# Mutating an antibody Fv against a bacterial nuclease

The surface this antibody covers is made mostly of loops, bordered by helix and strand. It belongs to a nuclease from an Actinomycetota bacterium, and it offers aromatic side chains interspersed with charged and polar ones.

Target sequence: MMTKASAGLLMPSESDSPFTTFTWTGAARRPLTTARLLELTGHTPDTVVEVVDLQHFFRNVAYRQPWHDRQQARDVRKFERLLRVIERHLTDVQVYRVGTVRIDAYLVGRCGNDLTGLQTVLIET

Starting Fv: VH: QVQLVESGGGVVQPGRSLRLSCASSGFTSSKYLAHWVRQPPGKGLEWVAFINPKGNVKYYSDSVKGRFTISRDNSKNTVYLQMNSLRAEDTALYYCARMRYSPFSPNEKSYWGQGTLVTVSS VL: EIVLTQSPSSLSASVQDRVTITCRASQVVRFFLAWFQQKPGKAPKLLIYAASYLQSGVPSRFRGSGSGTDFTLTISSLQPEDFATYYCQQYAAAPFTFGGGTKVDIK

Computed backbone of the complex, before any changes:
């Protein structure tokens, strides 16, 4: 469901990036700390992590806004659908922005005993 | 660092034209939207015009529609405001503001210039 | 056009007072609301974006709240450097209007 909803959709930044799905089997049995997030994702323990909520992460793409160009305006419906699919299938969703300049963004939610969600890349220079 | 400098203001008679410039350095101009915001002496802020990063979406306040044109040249890191048919009520300090609304960047990328004064009087 | 009504238009307060400024929109703006601080002779400075998110480098005594049409800027303990005029701005729809401003004077 999330794979289909995100297919062909690019998260805009200085270089637009696709979404990919992930599952960390059994990982929801303990609270997710930033240290554990870094371990699960293969980042060094001193990597900067910023946590934001799902609505804030999508604030510029999932709501029609006057500054949108024609492509951004067309993509709003796709991002709205992606948000609905995420919210339907996952609980307690948080977005982990890992790193600086090149930011790996992990949209992590709970599905039973598993942590699962989407990842993308943001370029911020 | 980041620099943002407005220029082109001055004293002109009603009906004349001025072109304001907003030159920037220290950031990638083509990633930033821009506003012109004016402030008449002793008064509040009034939004004037908007241009998106690509330059293909523009908006104007009703008070300037048809008289003012916002434009940009990203190769020169510059945003412009062409002001035609100037009126006394256009007298103000004109600010250029550059902003980036990125889903993954704090809005720390909000830059304002010092303003350039436009005085329209006979 | 979305009209933003700020209240009060001016106020006087002492250092360490709690100050509250309101901004009411004539139409729903969701969370597309920003707060600016302007000191005399200076350009406006962004304090709060998306109604409640603190801009980098802004002291934590500043807090934005509200959504939809009713918004509040709170300064939890007023400092001497907070003497300024404060403006809200909506960016939900063009024209991207400002509120009329609130001048904060320190007694």
């Amino acid at each position: 469901m999330m794979t289909k909803a995100s297919a062909g959709l690019l998260m805009p930044s200085e270089s637009d990036s696709p979404f990919t799905t992930f599952t960390w089997t059994g990982a929801a049995r303990r609270p997710l700390t930033t240290a554990r997030l870094l371990e699960l994702t293969g980042h060094t323990p001193d990597t900067v992590v910023e946590v934001v909520d799902l609505q804030h992460f999508f604030r510029n793409v999932a709501y029609r806004q006057p500054w949108h160009d024609r492509q951004q305006a067309r993509d709003v419906r796709k991002f709205e659908r992606l948000l609905r699919v995420i919210e339907r299938h996952l609980t307690d969703v948080q977005v982990y922005r890992v790193g600086t300049v090149r930011i790996d963004a992990y949209l992590v939610g709970r599905c039973g005993n598993d942590l699962t969600g989407l990842q993308t890349v943001l370029i911020e220079t | 660092q980041v620099q943002l400098v407005e220029s082109g203001g001055g004293v002109v008679q009603p009906g004349r034209s001025l072109r304001l410039s907003c030159a920037s350095s220290g950031f990638t101009s083509s990633k930033y939207l821009a506003h012109w915001v004016r402030q008449p002496p002793g008064k509040g802020l009034e939004w004037v015009a908007f241009i998106n990063p690509k330059g293909n979406v523009k908006y104007y306040s009703d008070s300037v529609k048809g008289r003012f044109t916002i434009s940009r040249d990203n190769s020169k890191n510059t945003v412009y405001l062409q002001m035609n048919s100037l009126r006394a009520e256009d007298t103000a300090l004109y600010y250029c503001a550059r902003m980036r609304y990125s889903p993954f960047s704090p809005n720390e990328k909000s830059y304002w210039g010092q303003g350039t004064l436009v005085t329209v009087s006979s | 056009e979305i009209v933003l009504t700020q209240s009060p238009s001016s106020l006087s307060a002492s250092v360490q007072d709690r100050v509250t400024i309101t901004c009411r929109a004539s139409q729903v703006v969701r969370f597309f609301l920003a707060w600016f601080q302007q000191k005399p002779g200076k350009a406006p400075k962004l304090l709060i974006y998306a109604a409640s998110y603190l801009q980098s480098g802004v002291p934590s005594r500043f807090r934005g709240s509200g959504s939809g049409t009713d918004f509040t800027l709170t300064i939890s303990s007023l400092q001497p450097e907070d003497f300024a005029t404060y403006y809200c701005q909506q960016y939900a729809a063009a024209p991207f209007t400002f509120g009329g401003g609130t001048k904060v004077d320190i007694k």

Residues are numbered sequentially along each chain, without an antibody numbering scheme. Antibody residues are marked heavy-chain or light-chain, and all others belong to the target.

At the start, heavy-chain CDR1 and CDR2 meet target E14, P66, W67 and D69, while heavy-chain CDR3 reaches across E14, R59 and N60 to L122 and E124. The light chain lays aromatic rings against H56 and Y63.

All structures here are computed, as is every verdict on whether a mutation strengthens, weakens or maintains binding; nothing is measured. Each mutant is made from the running best and compared with it.

## Light-chain F31→H

Light-chain F31, in CDR1, rests against target R59 and Y63. Changing it to histidine is predicted to be deleterious, so the starting design stays. The mutant has no reliable pose, though a smaller, more polar ring may cover these side chains less well.

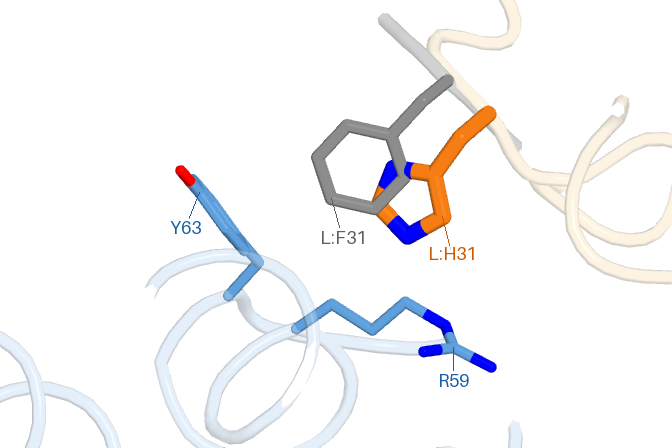
Light-chain F31→H beside target R59 and Y63, with the old side chain gray, the new one orange and target residues blue. Dashes in these pictures mark polar contacts in a single prediction; the text goes by what most predictions agree on, which may be fewer bonds.

## Heavy-chain R100→Y and P103→Q, light-chain Y49→L

In CDR3, heavy-chain R100 forms a salt bridge with E14, and heavy-chain P103 contacts M11, R59 and N60. Light-chain Y49, a framework residue, leans on H56. The mutant is inferior by the score and is dropped.

The new tyrosine and glutamine hydrogen-bond to the backbones of S13 and N60, respectively, while the leucine makes no lasting contact. The added bonds probably fail to repay the lost charge pair and ring contact.

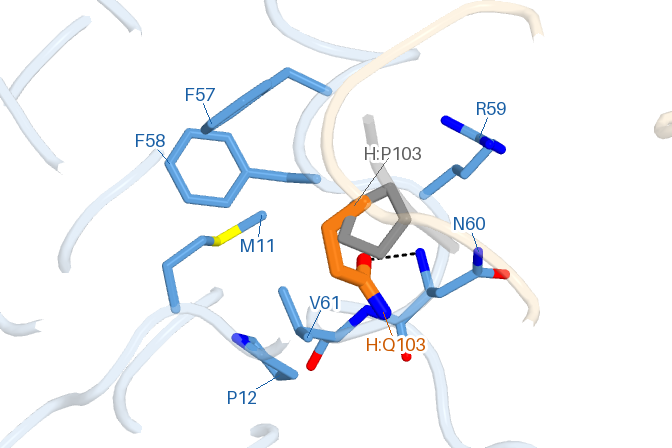
Heavy-chain P103→Q among target M11, P12, R59, N60 and V61.

## Light-chain Y53→M

The ring of light-chain Y53, in CDR2, lies against H56. Methionine here gives a poorer predicted binder and is not kept. Its contacts cannot be placed with confidence, but a flexible chain may be a weak substitute for a flat ring beside histidine.

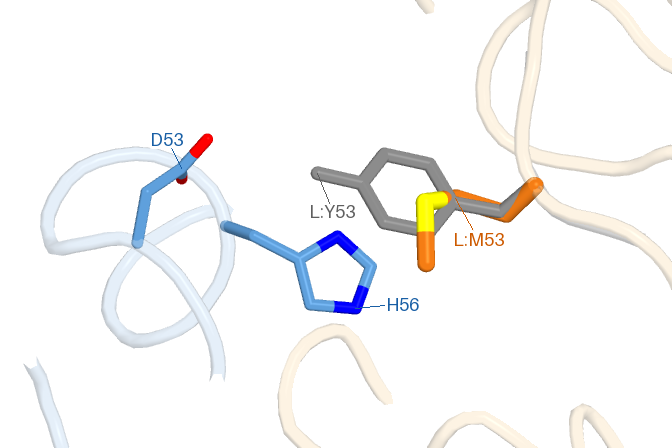
Light-chain Y53→M, overlaid on the earlier pose, near target D53 and H56.

## Heavy-chain V57→M, light-chain Y53→Q

Heavy-chain V57, in CDR2, grazes P66 and H68, and light-chain Y53 covers H56. The pair of mutations is predicted to be deleterious and is discarded. The pose is too uncertain to interpret, although removing the ring beside H56 again accompanies a loss.

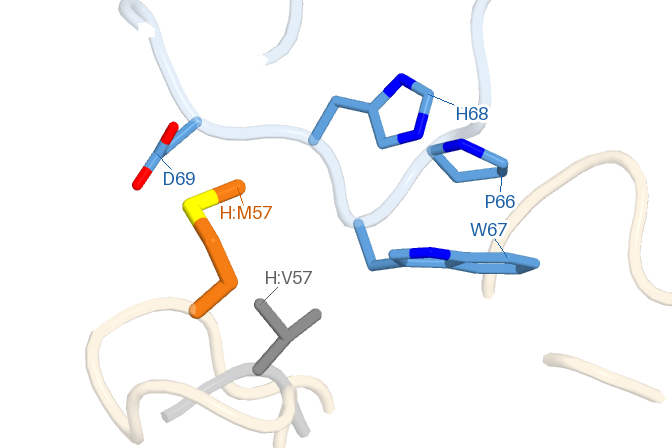
Heavy-chain V57→M near target P66, W67, H68 and D69.

## Heavy-chain N56→Y, M99→H and F104→I

Heavy-chain N56, in CDR2, just reaches D69. In CDR3, heavy-chain M99 has no stable target contact, while heavy-chain F104 touches L122 and bonds through its backbone to R97. This mutant is superior by the score and becomes the running best.

The tyrosine still only brushes D69, and neither the histidine nor the isoleucine holds the target. Heavy-chain K31 gains a salt bridge to E14, while heavy-chain P103 loses its backbone bond to R59. These contacts do not clearly explain the gain.

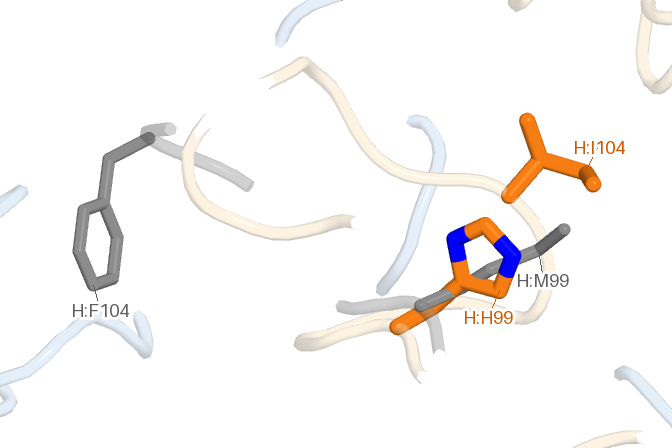
Heavy-chain F104→I and M99→H, with the old binder overlaid on the new pose and no target residue close enough to draw.

## Heavy-chain N52→V and Y101→W, light-chain F31→Y

Heavy-chain N52, in CDR2, lightly touches W67 and D69, and heavy-chain Y101, in CDR3, skims N60 and W67. Light-chain F31 lies against Q55, R59 and Y63. The result is a far poorer predicted binder and is rejected. No dependable pose emerges; crowding by the larger rings and loss of the polar amide are both possible causes.

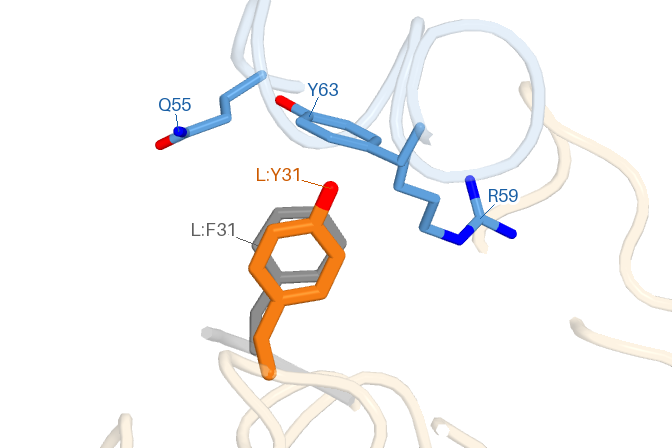
Light-chain F31→Y beside target Q55, R59 and Y63.

## Heavy-chain Y101→R, light-chain R30→A

Heavy-chain Y101 sits at the edge of N60 and W67, and light-chain R30, in CDR1, lies along Y63. By the score, the mutant is inferior, leaving the running best unchanged.

The new arginine packs against W67, and light-chain Y49 and Y53 gain hydrogen bonds to H56 and D53, respectively. Alanine loses the Y63 contact, which may outweigh those gains.

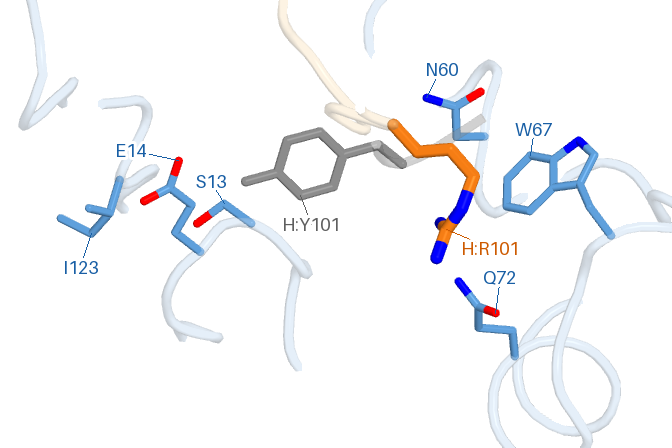
Heavy-chain Y101→R among target E14, N60, W67 and Q72.

## Heavy-chain I104→F, light-chain F96→L

Heavy-chain I104 has no persistent partner, while light-chain F96, in CDR3, presses on P66. Together the mutations are predicted to be beneficial, and both are carried forward.

The restored phenylalanine fits against S13, E14, L122 and E124 and regains the backbone bond to R97. Leucine only grazes P66. Heavy-chain Y59 releases that proline as heavy-chain F50 takes it up, and heavy-chain V57 settles against W67 and D69. Better packing at either site could explain the gain.

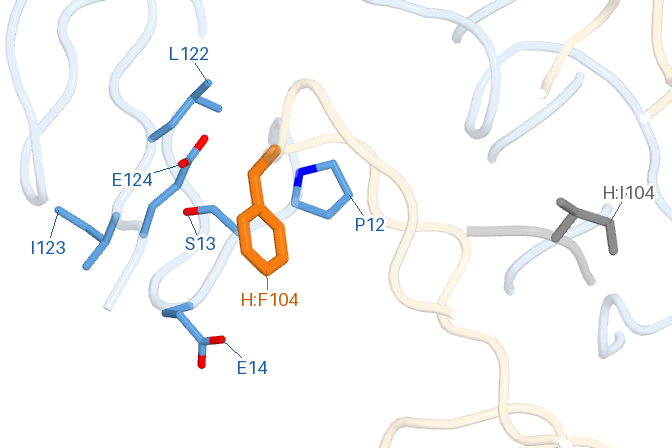
Heavy-chain I104→F among target S13, E14, L122 and E124, with the old binder overlaid on the new pose.

## Heavy-chain N107→H

Heavy-chain N107, in CDR3, makes only glancing contact with R59. Histidine gives a better predicted binder, which becomes the running best.

The new ring lightly touches E50 as well as R59, while heavy-chain S102 loses a backbone bond to R59 and heavy-chain P103 leaves V61. The gain belongs to this mutation alone. A polar ring may suit acidic E50, but such faint contacts are thin evidence.

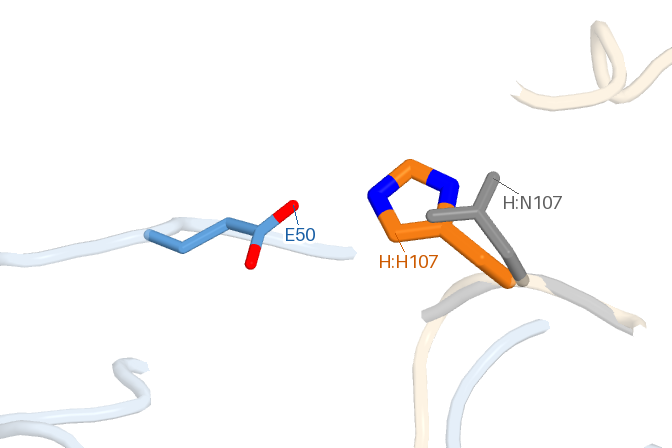
Heavy-chain N107→H beside target E50.

## Heavy-chain R100→N, light-chain A92→G

Heavy-chain R100 pairs with E14, and light-chain A92, in CDR3, brushes P66. The combination is predicted to be deleterious and is set aside.

Asparagine finds no steady partner, glycine skims R64 and P66, and heavy-chain E108 loses its hydrogen bond to N60. As with tyrosine at heavy-chain position 100, the missing salt bridge is a likely cost.

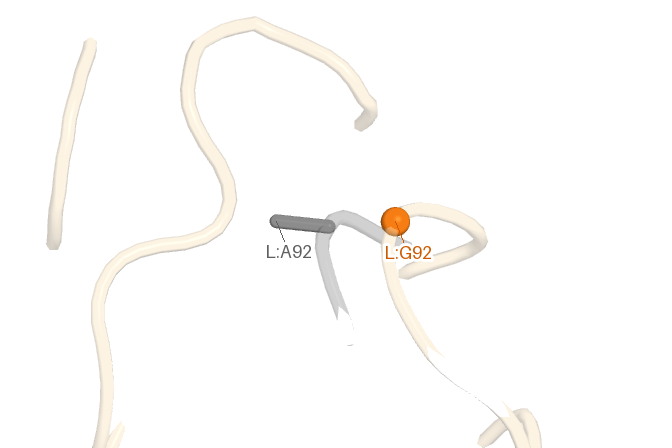
Light-chain A92→G, with no target residue near enough to draw.

## Light-chain A93→S and L96→F

Light-chain A93 and L96, both in CDR3, each touch P66 lightly. This mutant is far inferior by the score and is not retained.

Serine changes little locally. Phenylalanine again presses on P66 and heavy-chain Y59 returns there, but heavy-chain F50 loses P66, and heavy-chain V57 and light-chain Y91 lose W67. This largely reverses the earlier rearrangement, suggesting that leucine lets its neighbors pack better, although the serine may share the blame.

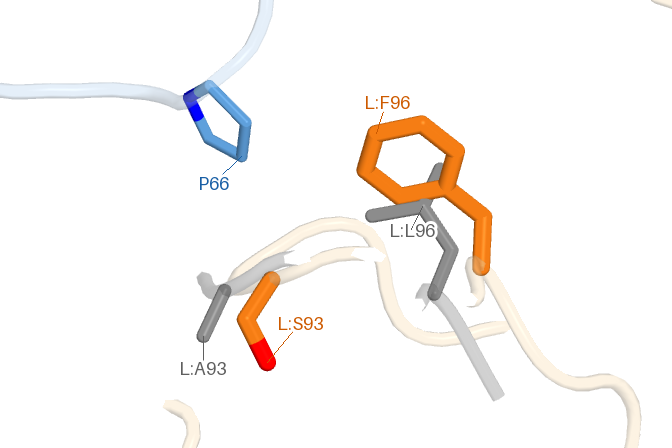
Light-chain L96→F and A93→S around target P66.

## Heavy-chain N52→F

Heavy-chain N52 lies just within reach of W67 and D69. Phenylalanine is predicted to be strongly deleterious, so asparagine stays. The complex cannot be modelled confidently. Taken with the earlier valine mutant, this suggests that the position prefers a small polar side chain.

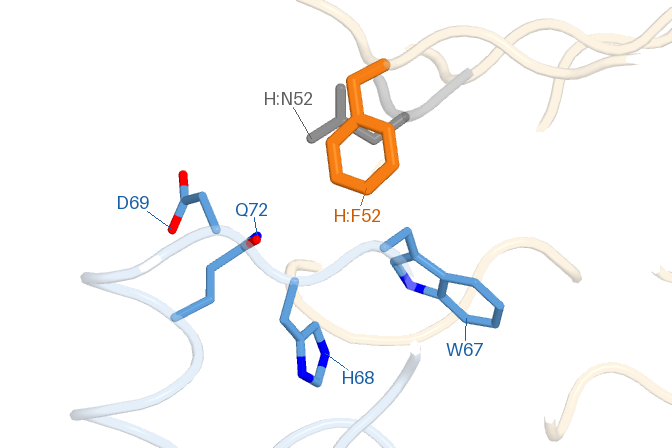
Heavy-chain N52→F near target W67, H68, D69 and Q72.

## Heavy-chain Y101→S and S105→A, light-chain Y53→F

In the running best, heavy-chain Y101 packs against N60 and W67, and the backbone of heavy-chain S105 bonds to R59. Light-chain Y53 covers H56 and hydrogen-bonds to D53 and Q55. The mutant is a much poorer predicted binder and is discarded.

Serine scarcely reaches W67, alanine only grazes R59, and phenylalanine keeps H56 without the hydrogen bonds. Heavy-chain F104, P106 and E108 also lose contacts, so a general loosening of CDR3 may underlie the drop.

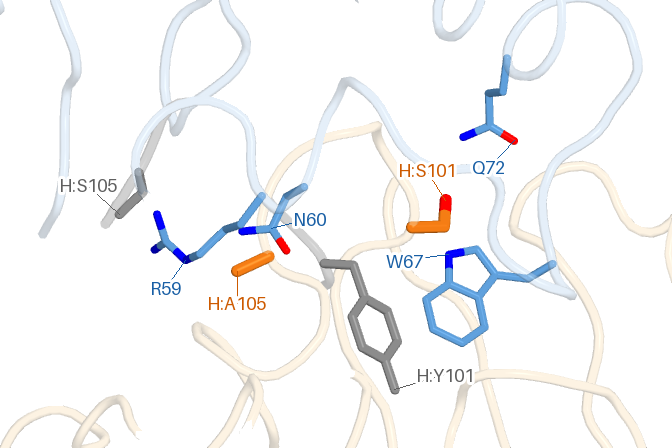
Heavy-chain S105→A and Y101→S near target R59, N60 and W67, with the old binder overlaid on the new pose.

## Heavy-chain S102→D and F104→W

Heavy-chain S102 bonds through its backbone to N60, and heavy-chain F104 nestles among S13, E14, L122 and E124. The score rates the mutant inferior, and the running best stands.

Aspartate adds a backbone bond to R59, and tryptophan exchanges E14 for P12. The contacts show no obvious defect, though an added negative charge may be unwelcome in a loop facing E14 and E124.

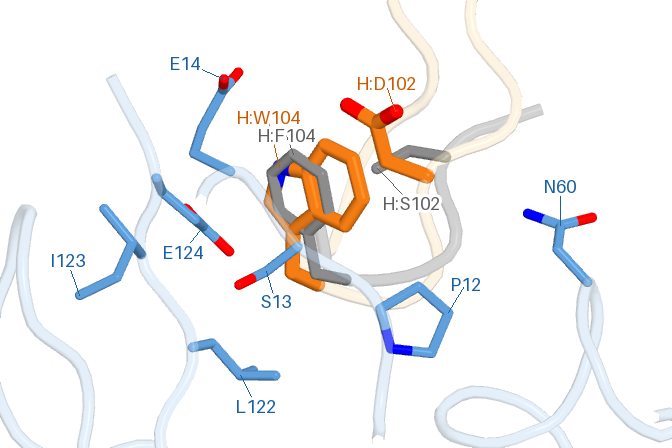
Heavy-chain F104→W and S102→D among target P12, E14, N60, L122 and E124.

## Heavy-chain V57→Y, light-chain F32→S

Heavy-chain V57 contacts W67 and D69, while light-chain F32, in CDR1, covers Y63 and Q65. These mutations are predicted to be highly deleterious, and neither is kept.

Tyrosine retains only D69, and serine just brushes Q65. Light-chain F31 also loses R59. New polar contacts, including a salt bridge from light-chain R30 to E80, apparently cannot replace the packing on the target's aromatic rings.

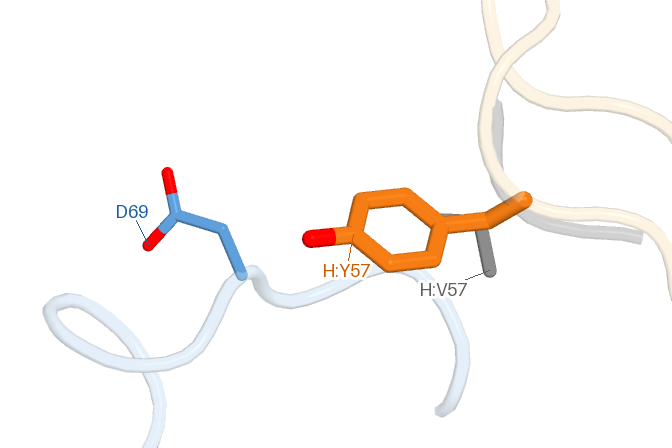
Heavy-chain V57→Y beside target D69, with the old binder overlaid on the new pose.

## Heavy-chain Y56→N, light-chain Y53→W

Heavy-chain Y56 has no consistent target contact, whereas light-chain Y53 engages D53, Q55 and H56. The mutant is superior by the score and takes over as the running best.

The restored asparagine hydrogen-bonds to D69. Nearby, heavy-chain K54 gains a salt bridge to D69, and heavy-chain N52 bonds to the W67 backbone. Tryptophan spans V52 and H56 and hydrogen-bonds to the latter. Either the polar network or the broader ring could supply the benefit.

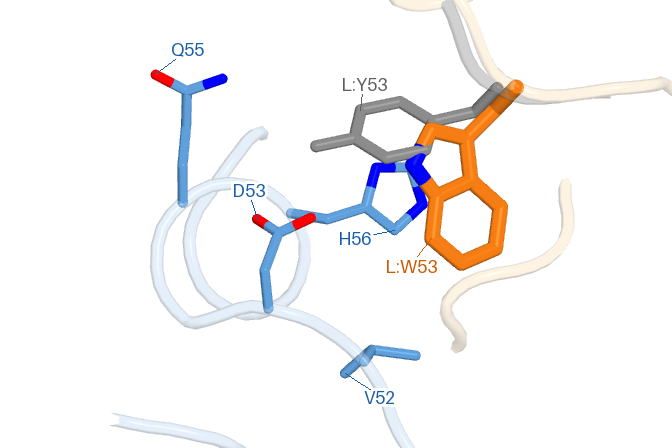
Light-chain Y53→W beside target V52, D53, Q55 and H56.

## Heavy-chain H107→F, light-chain F32→M

Heavy-chain H107 now rests on E50 and hydrogen-bonds to it, and light-chain F32 still covers Y63 and Q65. A far poorer predicted binder results, and it is rejected.

Phenylalanine, whose ring cannot donate that bond, loses E50, while methionine keeps only Y63. Heavy-chain P106 and E108 lose packing on V52 and R59, respectively. Both mutations plausibly contribute.

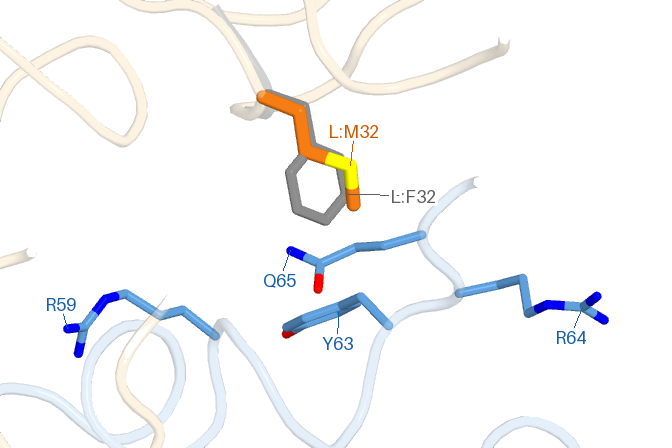
Light-chain F32→M near target R59, Y63, R64 and Q65.

## The overall best design

The best design is the one produced by heavy-chain Y56→N with light-chain Y53→W. It differs from the start by heavy-chain M99→H and N107→H and light-chain Y53→W and F96→L, of which only heavy-chain N107→H is tested alone. It is a far better predicted binder than the starting Fv, with a confidently modelled interface.

Final Fv: VH: QVQLVESGGGVVQPGRSLRLSCASSGFTSSKYLAHWVRQPPGKGLEWVAFINPKGNVKYYSDSVKGRFTISRDNSKNTVYLQMNSLRAEDTALYYCARHRYSPFSPHEKSYWGQGTLVTVSS VL: EIVLTQSPSSLSASVQDRVTITCRASQVVRFFLAWFQQKPGKAPKLLIYAASWLQSGVPSRFRGSGSGTDFTLTISSLQPEDFATYYCQQYAAAPLTFGGGTKVDIK

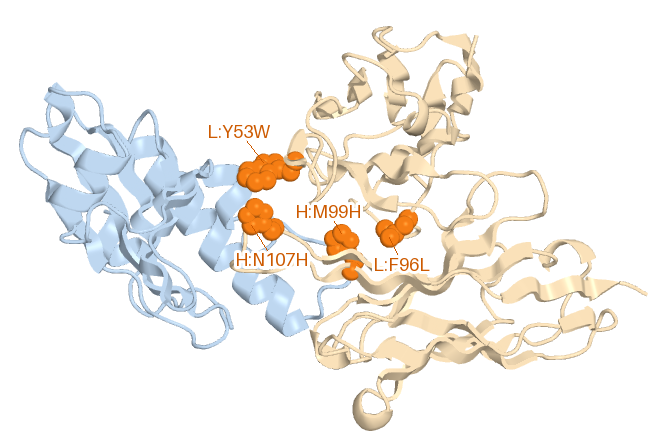
The whole final complex, with the target pale blue, the binder pale orange and side chains that differ from the start as orange spheres.

## What this target wants from a binder

The predictions favor aromatic cover at three sites: light-chain F31 and F32 around Y63, heavy-chain Y101 against N60 and W67, and heavy-chain F104 between S13 and L122. Beside H56, they favor a ring that can also hydrogen-bond, as at light-chain W53. Around P66 and W67, the moderately sized heavy-chain V57 and light-chain L96 appear to suit the packing.

The target's charges are best met by complementary partners on the heavy chain: heavy-chain K31 and R100 for E14, heavy-chain H107 for E50, heavy-chain K54 and N56 for D69, and heavy-chain E108 for R59.

The predictions disfavor hydrophobic replacements for heavy-chain N52, removing the charge of heavy-chain R100, and trading interface rings for small or flexible side chains. Most of these preferences rest on combined mutations, but they repeatedly suggest that extra hydrogen bonds do not make up for lost ring packing or a lost salt bridge.